Changes to a minibinder against a bacterial transcriptional regulator

The target is a bacterial transcriptional regulator, or possibly one domain of it: MNAFAALADPTRLRIVEMLAAGERGAGEIAGEFAMSGPAVSQHLKVLREAGLITVRPEAQRRIYTLDRKGFDAMDEWLRRIRRFWGGRLDELERQLRAAPPPTDTGPTDTGETP

The starting binder is: SMDFEEMDREENMDRIPDWLAENEDRGLELAREVRRETGTDDPEEIETRASIIFLAEAVEDIENQ

Here is the predicted structure of the unmutated complex.
Amino acid sequence: MNAFAALADPTRLRIVEMLAAGERGAGEIAGEFAMSGPAVSQHLKVLREAGLITVRPEAQRRIYTLDRKGFDAMDEWLRRIRRFWGGRLDELERQLRAAPPPTDTGPTDTGETP
Amino acid sequence: SMDFEEMDREENMDRIPDWLAENEDRGLELAREVRRETGTDDPEEIETRASIIFLAEAVEDIENQ
């Protein structure tokens, strides 16, 4: 699985964001997501196999950190893709304005019955 | 991980920009999907999440050629 595909999962993206703020043990990661240890271990395995994180033993713990090599090429492409969005922001903003936030859909239509 | 790390950096980096240009409508579709799933109006959050998915598709498609 390529590195971008590994980050497409919202949970794995949030794990990477947490590790960007500092290294963590597996138990700390599990606690932050209210997930079982095995569930978190599966996400960490995918991230490690994608080259995005590394693990080292520390006493009886496993400490996870971001892997700079996995992010070098990704970071460059994430910066470059900004030009794609910069040329399309007007279209995206038009679509967002045409579809208001979900909280507007409830009370506005309650006065009508077919 | 070996798919991205084993890519010839110069060769694959040249192909990714062309792929993105050829798949422009897919990029906008992904942005709409992210907005639907998250409910956010924050364009920066939408762009970040959509860009990750868009690039994941670009890499996978290039490697399957």

Every structure and every effect on binding described here is predicted by computation, not measured.

Trial 1 makes the change R35K in binder helix 3, where the arginine rests against target L96. The variant scores about level with the parent, the best design so far, and is not kept. It cannot be placed reliably on the target, so there are no lysine contacts to interpret.

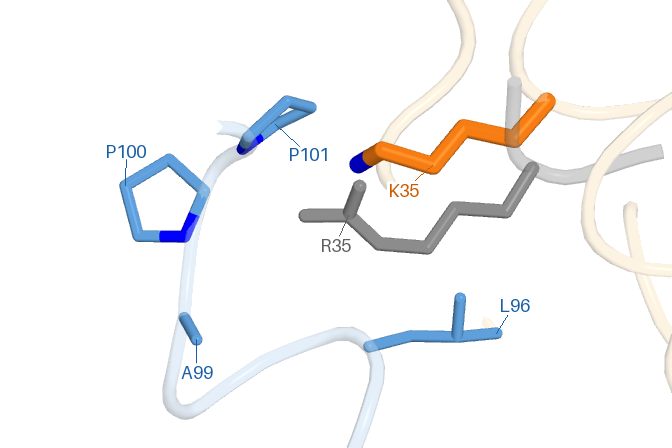
R35K near target L96, A99, P100 and P101, with the old side chain in gray, the new one in orange and target residues in blue. Each close-up shows one of several predicted models, with close polar atoms joined by dashes; the discussion ignores those that don't recur across predictions.

Trial 2 is E24Y+E60Q. Binder E24, in helix 3, forms a salt bridge with target R88, while E60, in helix 4, only grazes target N2. The pair scores below the parent and is dropped. Its position on the target is uncertain. Losing the charge pair may contribute, but the two changes cannot be separated.

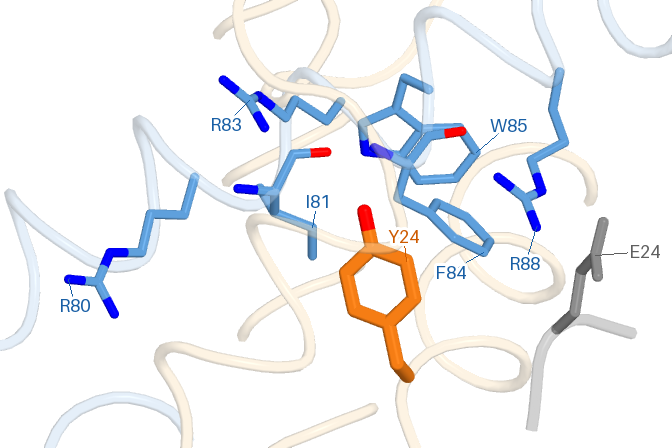
E24Y overlaid on the parent's pose, near target F84, W85 and R88.

Trial 3 is R35H, again replacing the arginine beside target L96. This change is predicted to stabilize the complex and is carried forward. The histidine touches the same leucine. A compact, mostly neutral ring may suit that nonpolar neighbor better than a long, charged arginine or lysine, though the contacts alone do not explain the gain.

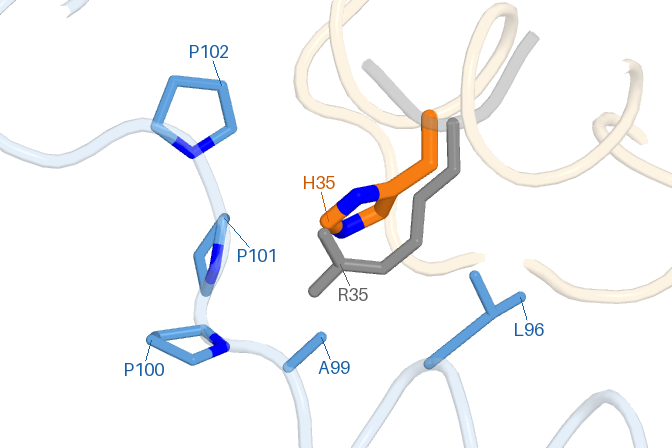
R35H with target L96 and the stretch from A99 to P102.

Trial 4 combines D8N+P43M. Binder D8, in helix 1, brushes target W77, and P43, in helix 4, scarcely reaches target L89 and E93. The variant scores above the parent and replaces it. Binder N8 now hydrogen bonds to target W77, and M43 lies against target L89, E93 and L96. Both changes turn a marginal contact into a fuller one, through a neutral amide in one case and a long, flexible nonpolar chain in the other. Either or both could be responsible.

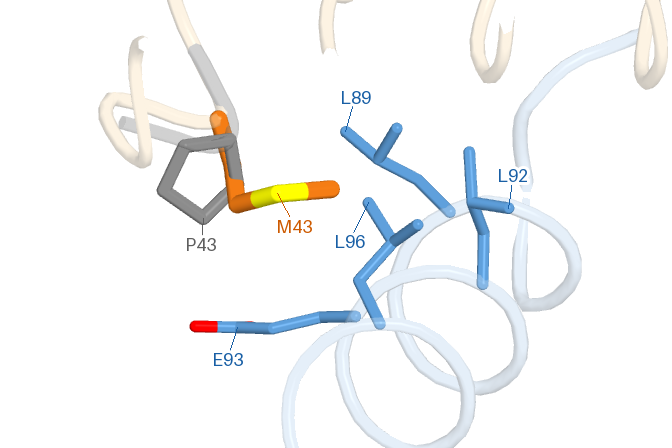
P43M with target L89, L92, E93 and L96.

Trial 5 is H35F+A56Y. Binder H35 touches target L96, while A56, in helix 4, sits against target F4 and A5 and makes a backbone hydrogen bond with target N2. The combination is predicted to destabilize the complex, so the parent stays. Both new rings retain the old contacts, with F35 also reaching target P101 and Y56 leaning on target N2. Further contacts appear elsewhere, which leaves the decline unexplained. Tyrosine may be too bulky for the alanine's place, but it is not tested alone.

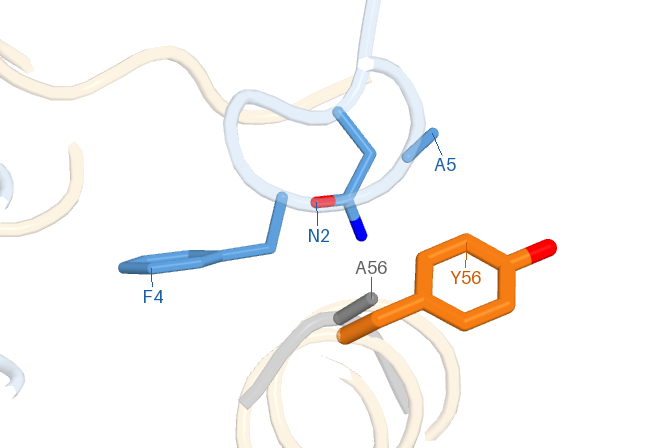
A56Y with target N2, F4 and A5.

Trial 6 introduces E47F in binder helix 4, where the glutamate lies along target W85 and L89. It scores below the parent and is discarded. The phenylalanine keeps both neighbors and adds target L92, but binder M43 loses target L89 and binder I52 loses target A8. The ring may disturb how the helix sits, and it also removes a negative charge near an arginine-rich stretch of the target.

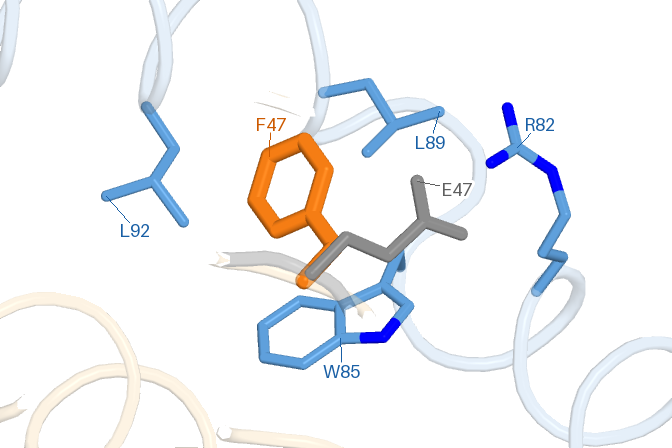
E47F with target R82, W85, L89 and L92.

Trial 7 is P17D+F54W+D61E. Binder P17, in helix 2, touches target W77. In helix 4, F54 rests on target I81 and F84, and D61 has no consistent partner on the target. The variant scores far above the parent, and all three changes are carried forward.

Binder D17 forms salt bridges with target R80 and R83 and touches target F84. W54 keeps the old contacts and adds target W85, while E61 stays out of the interface. Target F84 also gains binder L20 and A21 as it loses binder E24, and binder L28 meets target L92. Pairing an acid with the arginines and covering the nonpolar patch with a broader ring are both plausible causes, but neither is isolated.

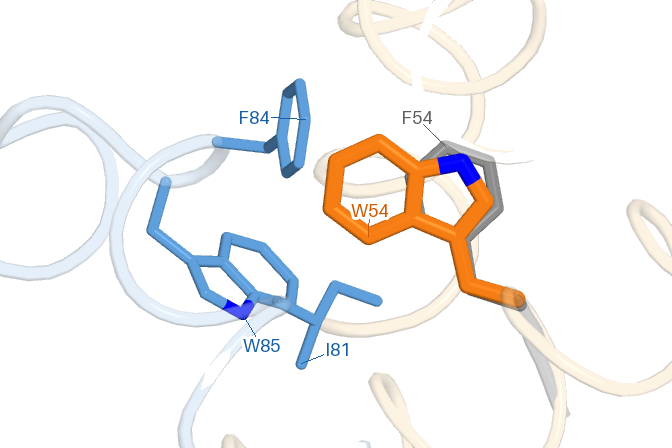
F54W with target I81, F84 and W85.

Trial 8 tests L28M+R36Q+V59T. In binder helix 3, L28 touches target L92 and R36 has no lasting contact, while V59, in helix 4, touches target N2. The set is predicted to destabilize the complex and is dropped. M28 spreads over target W85, R88 and L92, Q36 remains free, and T59 keeps target N2. The contacts show no clear cause, though methionine's flexibility or threonine's polarity could carry a cost.

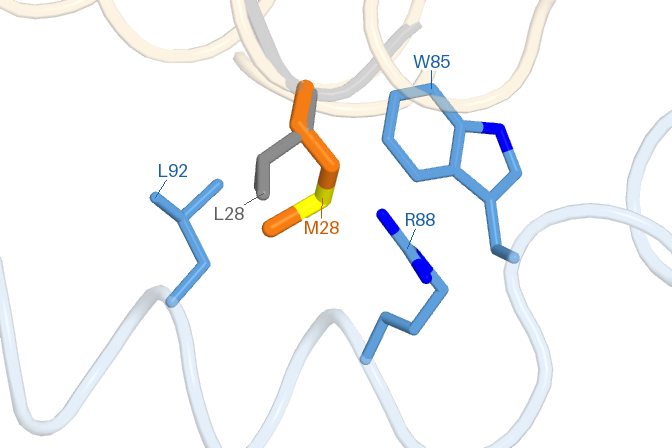
L28M with target W85, R88 and L92.

Trial 9 is M43A+L55I, both in binder helix 4. M43 covers target L89, L92 and E93, and L55 sits among target F4, W77 and I81. The result scores below the parent, which is retained. A43 hardly reaches the target, and I55 loses target W77. Binder F4 also loses that tryptophan, and binder D17 parts from target R83 and F84. Thinner packing is a likely reason, whether from shortening the methionine, moving the leucine's branch closer to the backbone, or both.

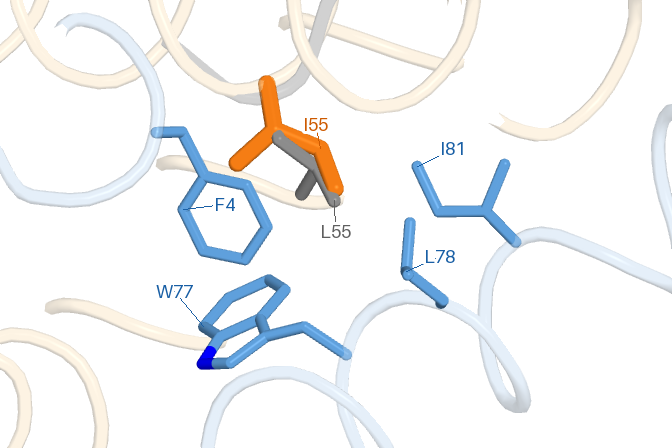
L55I with target F4, W77, L78 and I81.

Trial 10 combines I16A+A31L+I52H. Binder I16, in helix 2, touches target W77, and A31, in helix 3, meets target W85. I52, in helix 4, nestles among target F4, L7, A8 and L13. This variant scores far below the parent and is rejected. No dependable bound arrangement emerges, so any explanation is tentative. Alanine removes nonpolar surface, leucine may crowd target W85, and histidine brings polar atoms into a hydrophobic patch.

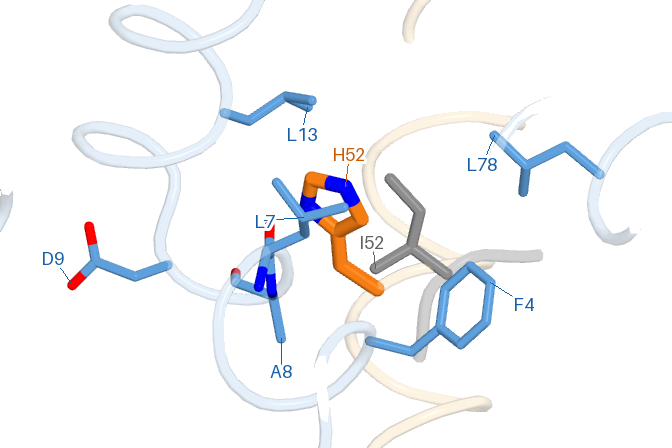
I52H overlaid on the parent's pose, near target F4, L7, A8 and L13.

Trial 11 makes the change E60Y, where the binder's glutamate only skims target N2. Predicted stability is essentially unchanged, and the parent stays. The tyrosine makes the same faint contact, suggesting that this position at the edge of the interface contributes little.

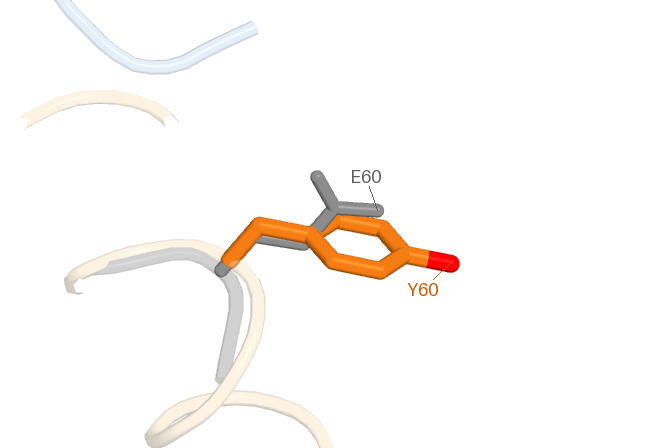
E60Y, with no target residue near enough to be drawn.

Trial 12 is E24Y+R36Q. Binder E24 pairs with target R88, and R36 has no regular target partner. The variant scores on a par with the parent and is not adopted. Y24 lies against target F84 and R88 and makes a backbone hydrogen bond with the latter. Binder A21 loses target F84, and Q36 remains unengaged. The new contacts may offset the lost salt bridge. E24Y is thus tolerated here, and the decline in trial 2 may reflect its different parent or companion change.

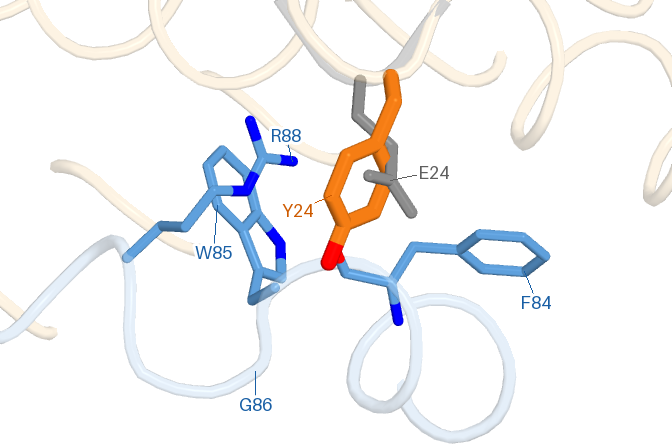
E24Y with target F84, W85, G86 and R88.

Trial 13 pairs R36K+E47I. Binder R36 stands clear of the target, while E47 in this parent forms a salt bridge with target R82 besides touching target W85 and L89. Together the changes are predicted to destabilize the complex, and neither is kept. I47 holds the nonpolar contacts without the bridge, and K36 just grazes target P102. Binder helix 3 gains some contacts, but binder F4, M13 and D17 lose target W77, R80 and R83, respectively. Given the result for E47F, replacing the acid with a hydrophobic residue is the likelier cause.

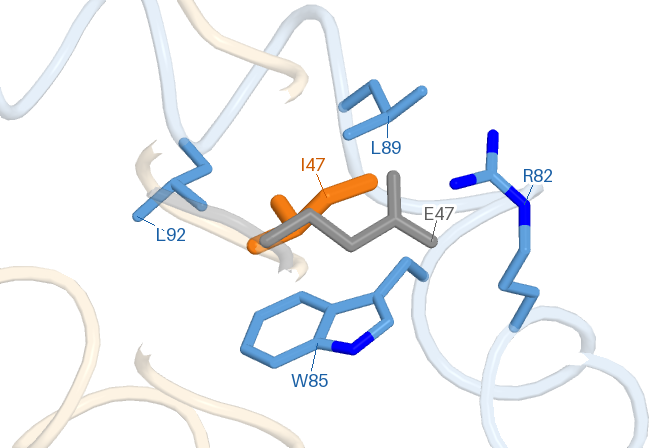
E47I with target R82, W85, L89 and L92.

Trial 14 is E24Q+G27D+S51A. In binder helix 3, E24 bridges to target R88 and G27 brushes target W85. S51, in helix 4, touches target I81 and hydrogen bonds to target W85. The variant scores below the parent and is set aside. D27 takes over the bridge to target R88 and contacts target W85, while Q24 meets target F84 and makes a backbone hydrogen bond with target R88. A51 keeps target I81 but loses the hydrogen bond. Among other shifts, binder A31 loses target W85, so a poorer fit around that tryptophan may be the cost.

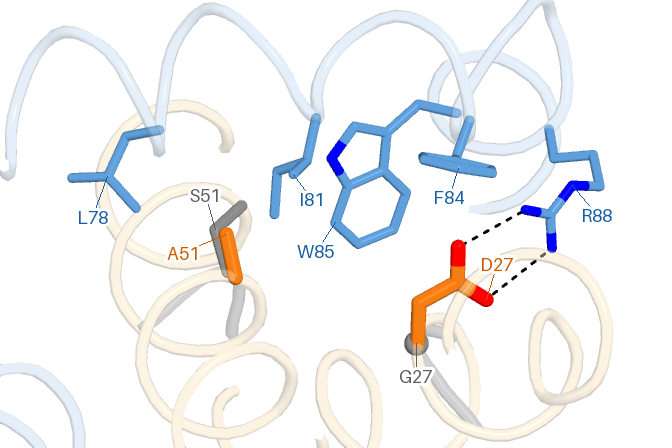
S51A and G27D with target I81, F84, W85 and R88.

Trial 15 tests E47D, shortening the binder acid that pairs with target R82 and lies along target W85 and L89. It scores about the same as the parent, so the glutamate stays. D47 retains only target L89, while binder I53 picks up target A8. The salt bridge itself therefore seems dispensable. Since the phenylalanine and isoleucine variants both fall behind, acidic or polar character may matter more here than any particular contact.

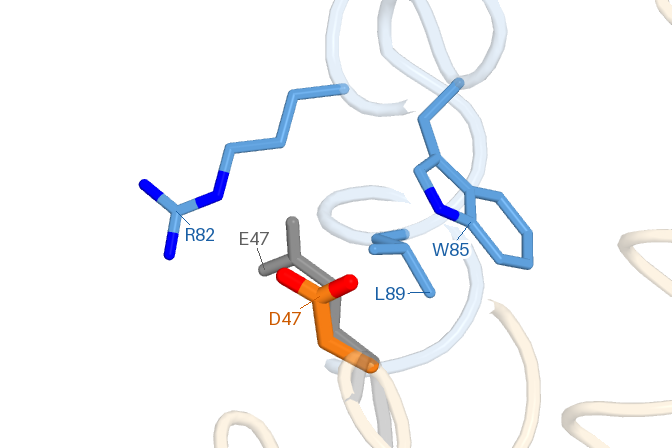
E47D with target R82, W85 and L89.

Trial 16 is I52M, at the binder residue surrounded by target F4, L7, A8 and L13. The change is predicted to destabilize the complex and is not kept. Methionine gives up target A8 and reaches target L78, holding the other contacts. Both side chains are nonpolar, so the patch probably prefers isoleucine's compact, branched shape.

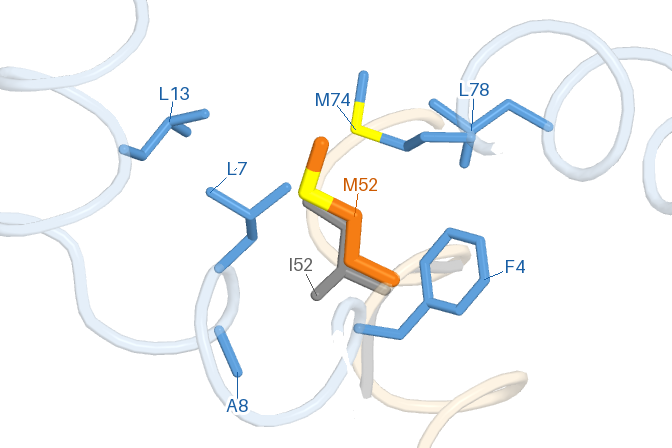
I52M with target F4, L7, A8, L13 and L78.

The best design overall comes from trial 7. It carries D8N+P17D+R35H+P43M+F54W+D61E and scores far above the starting binder, with a confidently predicted interface.

Its sequence is: SMDFEEMNREENMDRIDDWLAENEDRGLELAREVHRETGTDDMEEIETRASIIWLAEAVEEIENQ

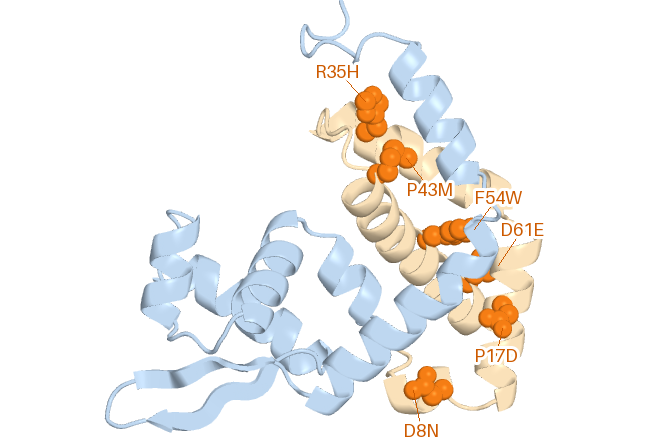
The whole final complex, with the target in pale blue, the binder in pale orange and side chains that differ from the start as orange spheres.

The predictions favor a binder whose helix 4 covers the nonpolar surface running from target F4 and L7 across W77, I81, F84 and W85 to L89 and L92. Isoleucine is preferred to methionine at binder position 52. Binder M43, W54 and L55 supply long or broad hydrophobic side chains, with F4, I16 and a small A31 supporting them from the other helices. Binder N8 and S51 offer small polar groups that hydrogen bond to target W77 and W85. These other assignments rest on modelled contacts and combined changes, so they are less certain.

Around this core, the predictions favor acids at binder positions 17 and 47, near target R80, R82 and R83, and histidine at 35 beside target L96. Binder positions 24 and 60 can accept tyrosine without predicted benefit. The results argue against a hydrophobic residue at 47 and, more tentatively, against trimming the nonpolar side chains, putting a polar one at 52, removing the hydroxyl at 51 or enlarging the alanines at 31 and 56.